The binder covers a patch of a TusA family sulfurtransferase formed by two helices and the loops leading into them. Exposed hydrophobic side chains lie there among acidic and basic ones. The structures and changes in binding described here are predictions, not measurements.

Target sequence: MGEAGEGHGITHRLDVLGFNCPVPVAKTREALEELANGNVLEVLADDPETLQDMPLLIGRGPHALLEVNKEEGEIRFVIEVKA

The starting design is a 94-residue minibinder: QLSFRQLVELAMRLMGGNVDIVTARNIILALMAVFGRGAFLRFVDNELDDFLRENFPDEDPDEVRRFLRDRSRRMSRRDLRRRYDQMRDFIRNR

Co-folded model of the target and the binder:
Amino acid sequence: MGEAGEGHGITHRLDVLGFNCPVPVAKTREALEELANGNVLEVLADDPETLQDMPLLIGRGPHALLEVNKEEGEIRFVIEVKA
Amino acid sequence: QLSFRQLVELAMRLMGGNVDIVTARNIILALMAVFGRGAFLRFVDNELDDFLRENFPDEDPDEVRRFLRDRSRRMSRRDLRRRYDQMRDFIRNR
Repeated sequence: MGEAGEGHGITHRLDVLGFNCPVPVAKTREALEELANGNVLEVLADDPETLQDMPLLIGRGPHALLEVNKEEGEIRFVIEVKA
Repeated sequence: QLSFRQLVELAMRLMGGNVDIVTARNIILALMAVFGRGAFLRFVDNELDDFLRENFPDEDPDEVRRFLRDRSRRMSRRDLRRRYDQMRDFIRNR
């Protein structure tokens, strides 16, 4: 997980392409624990299970899922950290 | 000689120690690659409710059981092994 360059809204990006659950969810959880309130994490995944797993993970915690977008087998999640 | 349940709990600790239910249920699925479907189903049928009561008391056991049964039918042996290998590598690299 790394800091994003200049881009409105996104402060950090996590690439979990090629990974299957539970790894994408575990990596996202770790990233969110390291981030500060107001940071915005973009997660890129390609395991179709993340379409169900990621919203469930985020919805059960304090963070806000701002966007879920699927195009051509890639899934983009945008998460605002609430710490 | 760890039981299925004991290995689930160990993997939960090794993956960060405060693992959520979404991660935990996928750990359970991935471990089917190692223990086989029979042991997995015995865990789901006989031990899951106690496991959830102790580790995830706010979760609905019927929903978790449904998820596990549904996903186990849709995953090939190759898919399960890939998930297990990736989980193992994640643990190793922590």

Each design mutates the best design so far and is compared with it. Residues belong to the binder unless marked as the target's.

## Design 1: N18D

N18, in a loop, has no steady target contact. The predicted effect of N18D on binding is about neutral. D18 forms a backbone hydrogen bond with target R29, while R74 loses its salt bridge to target E49, so gain and loss may cancel. N18 stays.

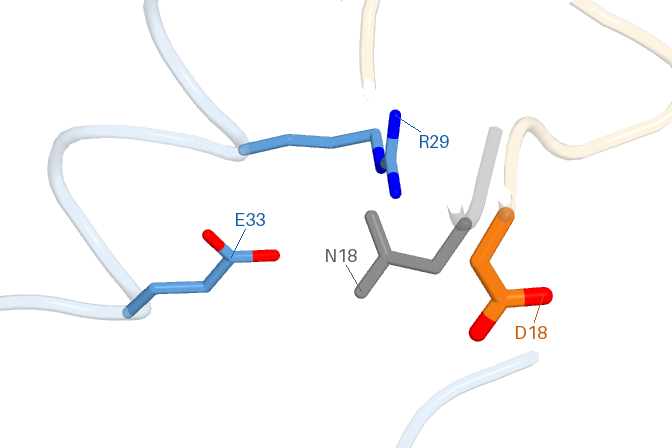
N18D near target R29 and E33, with the old side chain gray, the new one orange and target residues blue. The close-ups each come from a single predicted structure, whose polar contacts are dashed; the text counts only contacts that most of the models share.

## Design 2: R25D

R25, in helix 2, forms a salt bridge with target D53. With R25D, predicted affinity falls sharply. No reliable pose emerges, probably because the new carboxylate is repelled by target D53 and its acidic neighbors.

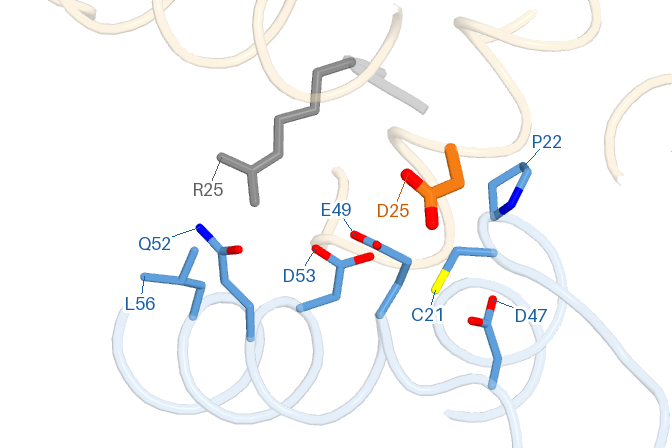
R25D laid onto the earlier pose, near target D47, E49, Q52 and D53.

## Design 3: M87Y

M87, in helix 5, rests against target P22. The M87Y mutant should bind less avidly. Y87 only grazes target P22 and V23, and the R74 salt bridge is lost. Flexible methionine may fit around the proline better than a rigid ring does.

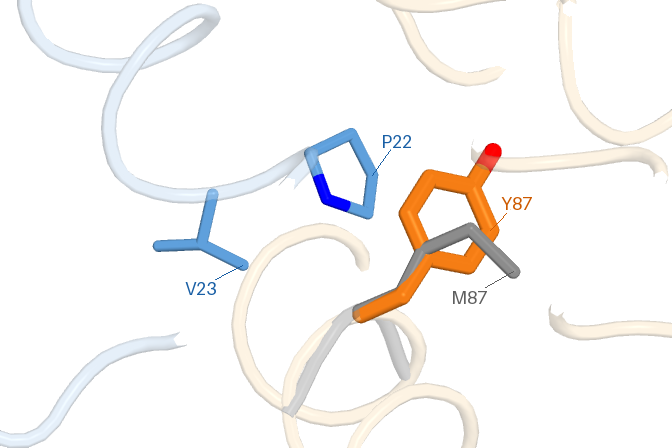
M87Y beside target P22 and V23.

## Design 4: R71Y

R71, in helix 4, lies against target E49, pairs with its charge and hydrogen-bonds to target Q52. Following R71Y, the complex is predicted to be far less stable. Its pose is uncertain, plausibly because tyrosine cannot supply the positive charge this site favors.

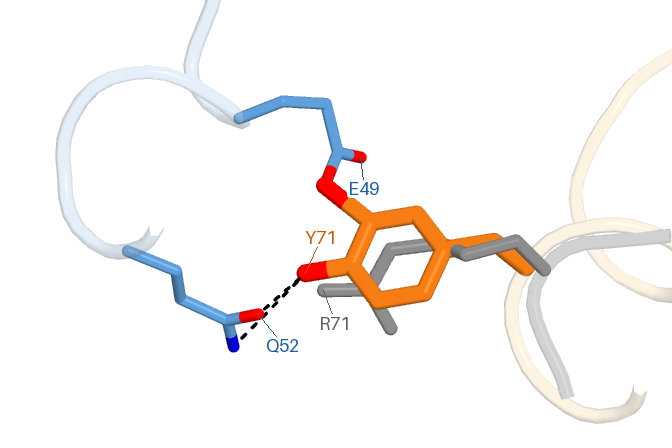
R71Y beside target E49 and Q52.

## Design 5: D20N and R94H

Loop residue D20 forms a salt bridge with target R29 and touches target L57, while terminal R94 pairs with target E30. Together, D20N and R94H should make the binder stick less tightly. N20 now meets target L56, and H94 hydrogen-bonds to target E30. Helix 2 gains some contacts but loses those of I21 with target R60 and of R25 and N26 with target D53. Lost charge pairing may unsettle the fit, though neither mutation is tested alone.

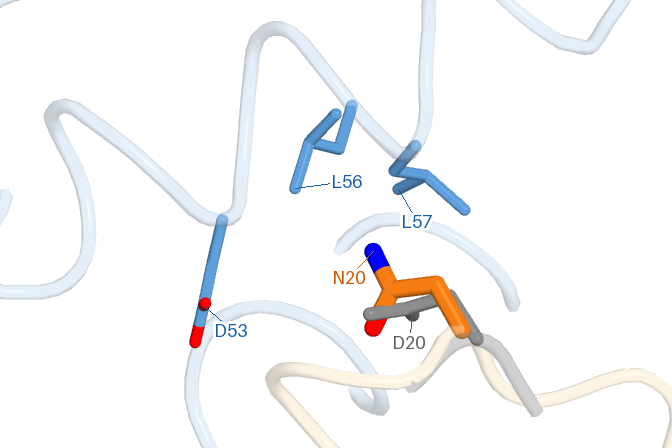
D20N near target D53, L56 and L57, with the old binder laid onto the new pose.

## Design 6: V19I and Q86L

V19, in a loop, brushes target R29. Q86, in helix 5, hydrogen-bonds to the backbone of target G18 and N20 and lies against target F19. Combining V19I and Q86L strongly disfavors predicted binding, and no dependable pose is found. Leucine's inability to make those hydrogen bonds is a likely cause, although V19I may contribute.

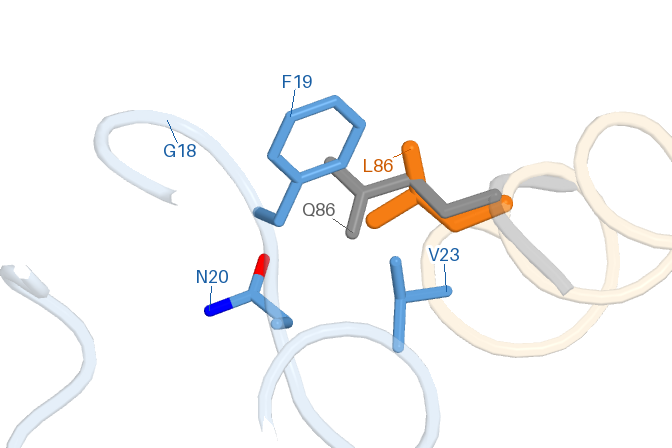
Q86L beside target G18, F19, N20 and V23.

## Design 7: V22I

V22, in helix 2, nestles against target V25, D53 and L56. The computed verdict on V22I is roughly neutral. I22 keeps target D53 and L56 but loses target V25, and I21 leaves target R60. An extra methylene appears tolerable without helping, so valine stays.

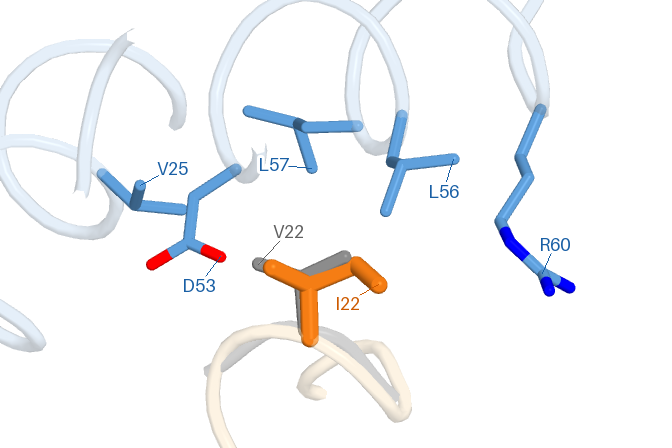
V22I among target V25, D53, L56, L57 and R60.

## Design 8: F56Y

F56, in a loop, makes no lasting contact with the target. With F56Y, predicted affinity rises. Y56 also stays clear of the target, while M75 gains contact with target E49 and R74 loses its salt bridge there. The benefit may be indirect, as the contacts do not clearly explain it. F56Y is carried forward.

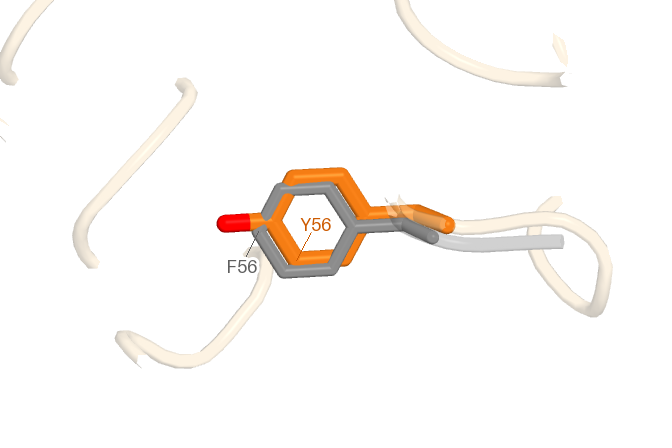
F56Y, with no target residue close enough to draw.

## Design 9: Q1H

Q1, at the amino terminus, has no steady target contact. The Q1H mutant should bind less avidly. Histidine makes no steady contact either, and M75 loses touch with target E49, but the connection is unclear.

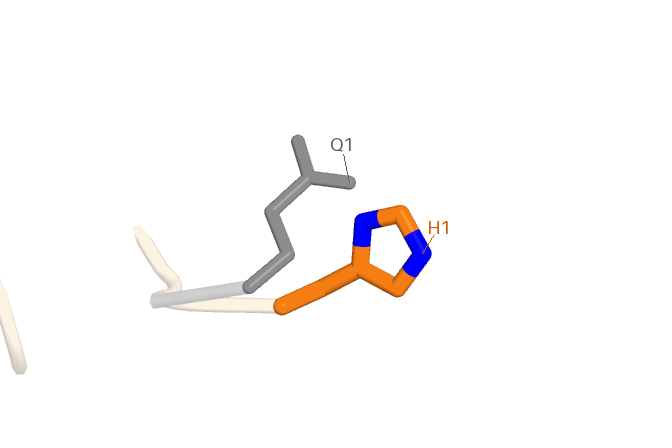
Q1H, with no target residue close enough to draw.

## Design 10: A30V

A30, in helix 2, does not consistently touch the target. Following A30V, the modelled complex is much more stable. V30 just reaches target C21 and P22. It may fill a small hydrophobic gap, though such light contact hardly explains so large a gain. A30V is carried forward.

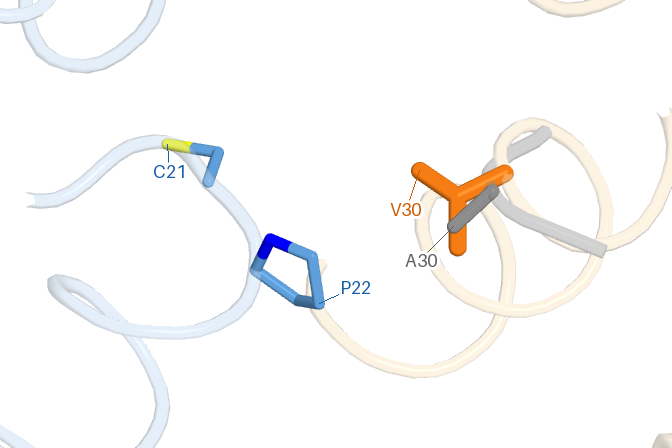
A30V beside target C21 and P22.

## Design 11: R25K and R94K

R25 and R94 form salt bridges with target D53 and E30, respectively. With R25K and R94K, the binder is expected to stick less tightly. K94 keeps its bridge, whereas K25 has no steady partner and R71 pairs with target D53 instead. N18 also reaches target R29, and F67 reaches target Q52. An unpaired lysine at the interface could be costly, but the mutations cannot be separated.

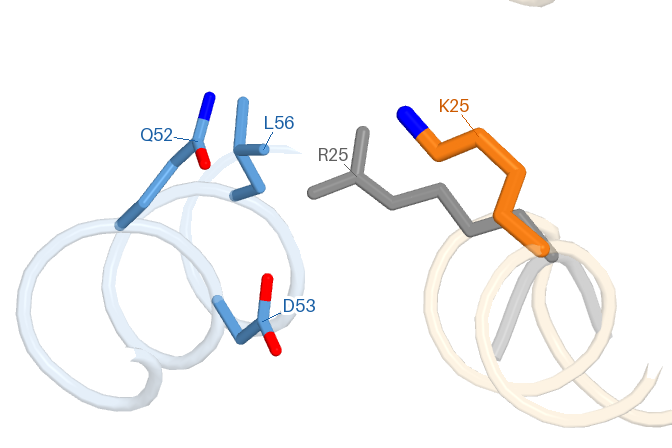
R25K near target Q52, D53 and L56.

## Design 12: Q86M and R94E

Q86 hydrogen-bonds to the target's G18–N20 loop, and R94 pairs with target E30. Q86M with R94E heavily disfavors predicted binding, leaving no credible pose. Either could be responsible: methionine lacks the hydrogen-bonding amide, and glutamate would put like charges together.

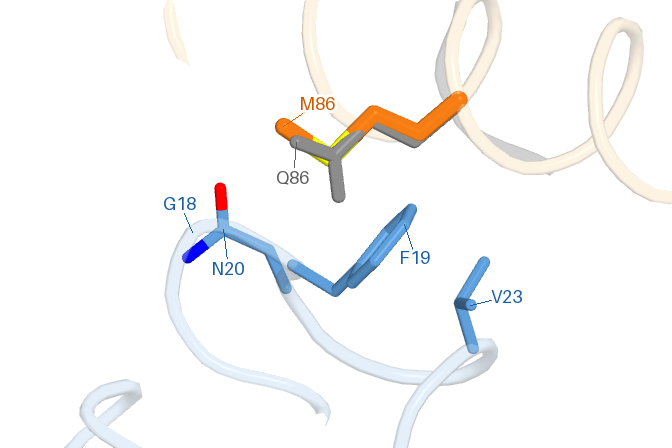
Q86M beside target G18, F19, N20 and V23.

## Design 13: R83H

R83, in helix 5, touches target N20, hydrogen-bonds to the backbone of target C21 and forms a salt bridge with target D47. The prediction for R83H is unfavorable. H83 keeps the hydrogen bond but not the bridge, and contacts shift elsewhere. Shorter and mostly uncharged, histidine is probably a poor partner for the aspartate.

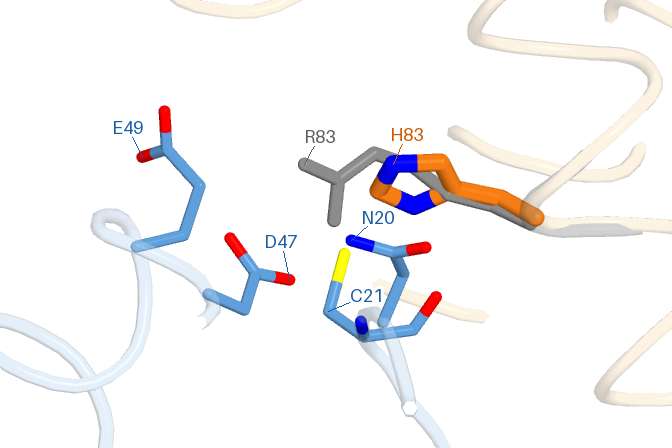
R83H among target N20, C21, D47 and E49.

## Design 14: R82K

R82, in helix 5, hydrogen-bonds to target N20 and the backbone of target G18. With R82K, predicted affinity roughly holds. K82 only skims target N20, suggesting that those bonds contribute little. The mutation is not kept.

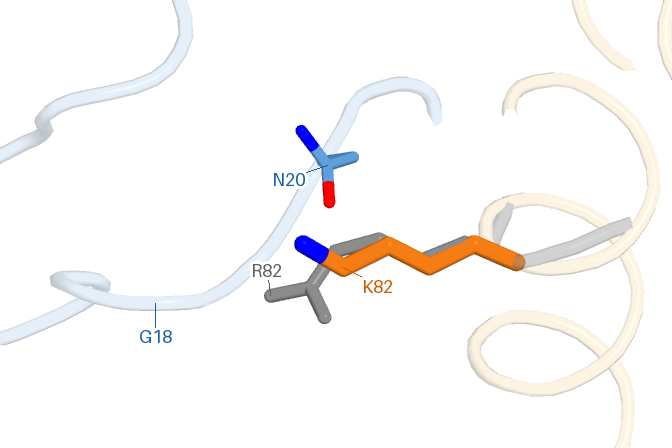
R82K near target G18 and N20.

## Design 15: V22F and M87F

V22 sits against target V25, D53 and L56, and M87 against target P22. The V22F and M87F double mutant should bind far less avidly. F87 still meets target P22, but F22 trades target V25 and D53 for R60. Despite new contacts elsewhere, I21 leaves target R60 and R71 loses its bond to target Q52. Bulky rings at either position may disturb the fit.

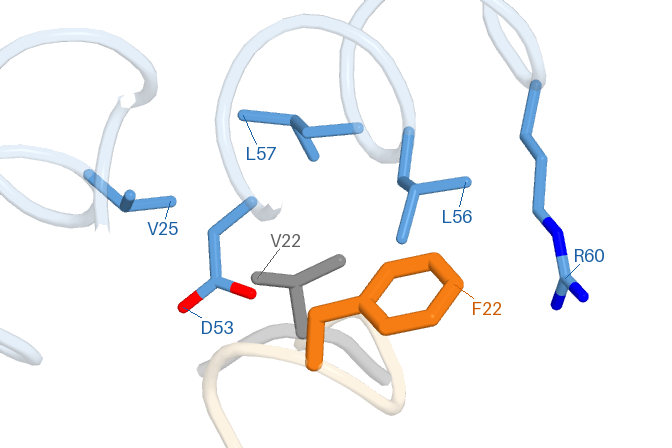
V22F among target V25, D53, L56, L57 and R60.

## Design 16: R25M and F35S

R25 pairs with target D53, while F35, also in helix 2, has no steady target contact. Following R25M and F35S, the complex is predicted to be more stable. Neither new residue steadily touches the target, but M15 meets target P22 and F67 meets target Q52 and L56, while F90 leaves target E30.

The R25 salt bridge thus appears dispensable. Neutral methionine may avoid both aspartate's repulsion and lysine's unpaired charge, though F35S could account for the gain. Both mutations are carried forward.

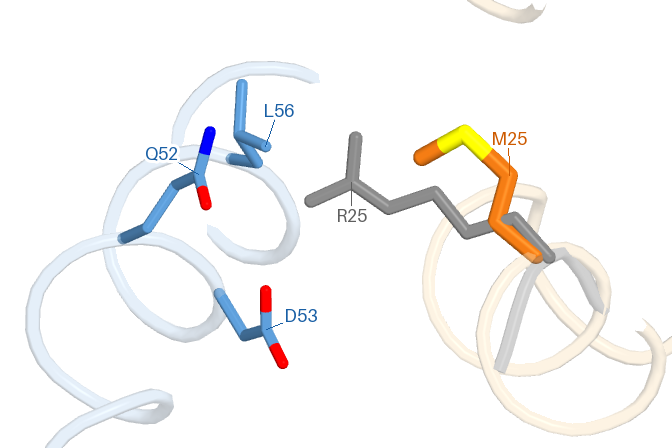
R25M near target Q52, D53 and L56.

## Design 17: E63D and F90H

E63, in helix 4, grazes target R60, and F90, in helix 5, covers target V23, A26 and K27. With E63D and F90H, the binder should stick about as before. D63 has no steady contact, H90 retains target V23 and K27, and M15 leaves target P22. A smaller ring may suffice here. Neither mutation is kept.

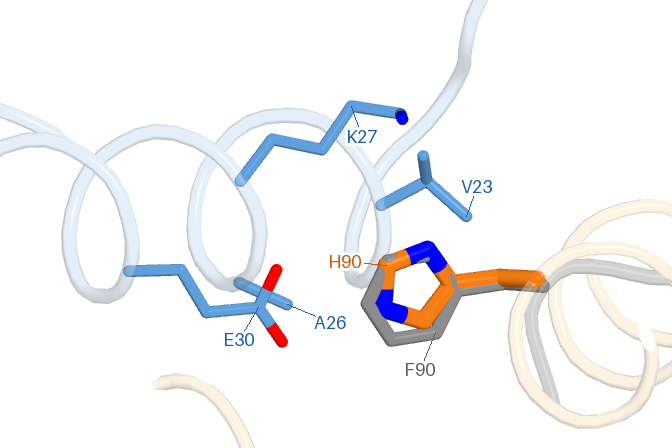
F90H near target V23, A26, K27 and E30.

## Design 18: D79E

D79, in helix 5, makes no steady target contact. D79E has an essentially neutral influence on predicted binding. The longer side chain just brushes target N20, probably too lightly to matter, and D79 stays.

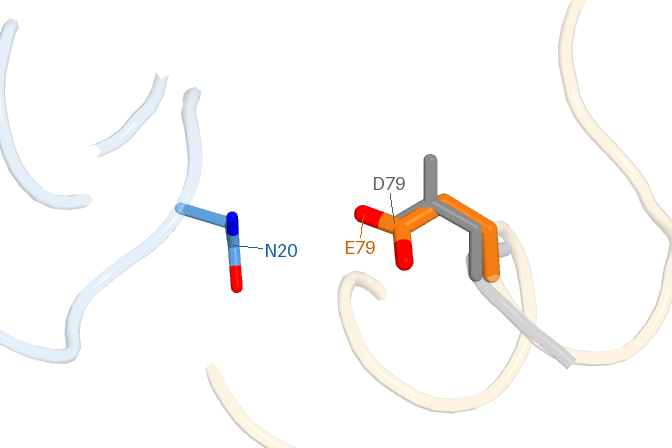
D79E near target N20.

## Design 19: V22Y

V22 still fits against target V25, D53 and L56. The computed effect of V22Y is strongly unfavorable. Y22 retains only target L56, while D20 loses packing against target R29, and I21 and E59 against target R60. As with phenylalanine, the ring is probably too large for a site that accepts valine or isoleucine.

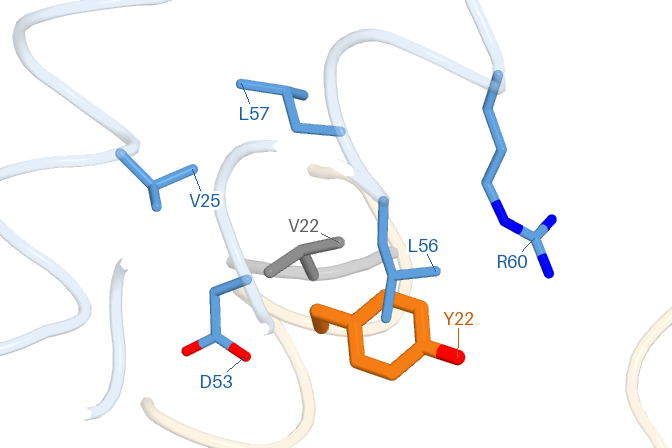
V22Y among target V25, D53, L56, L57 and R60.

## What the target wants

The best design overall is design 16, which carries F56Y, A30V, R25M and F35S. It is predicted to bind far better than the starting design, with a confidently modelled interface.

Final sequence: QLSFRQLVELAMRLMGGNVDIVTAMNIILVLMAVSGRGAFLRFVDNELDDFLRENYPDEDPDEVRRFLRDRSRRMSRRDLRRRYDQMRDFIRNR

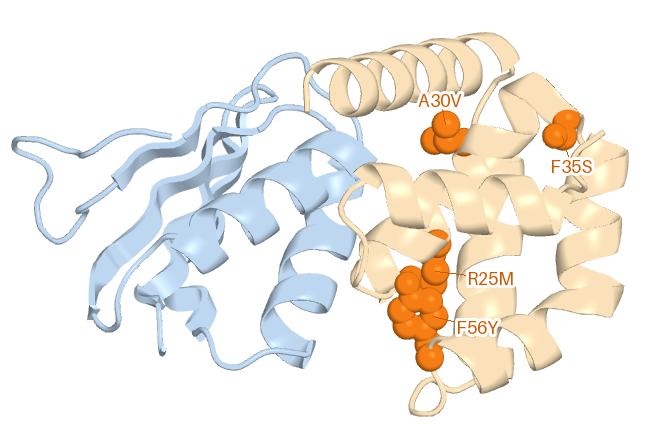
The final complex, with the target pale blue, the binder pale orange and side chains that differ from the start as orange spheres.

The predictions favor compact or flexible hydrophobic side chains at the center: valine or isoleucine at 22 against target D53 and L56, and valine at 30 and methionine at 87 near target P22. Around them, they favor R71 facing target E49 and D53, and R83 facing target D47. Less certainly, because these were changed only in pairs, they favor the amide of Q86 against the target's G18–N20 loop, D20 by target R29 and R94 by target E30.

Positions 18, 79, 82 and 90 appear tolerant of the changes tried. Y56 and the M25/S35 pair help without steady target contact. The predictions argue against aromatic rings at 22 or 87, a negative charge at 25, and giving up the positive charge at 71 or 83.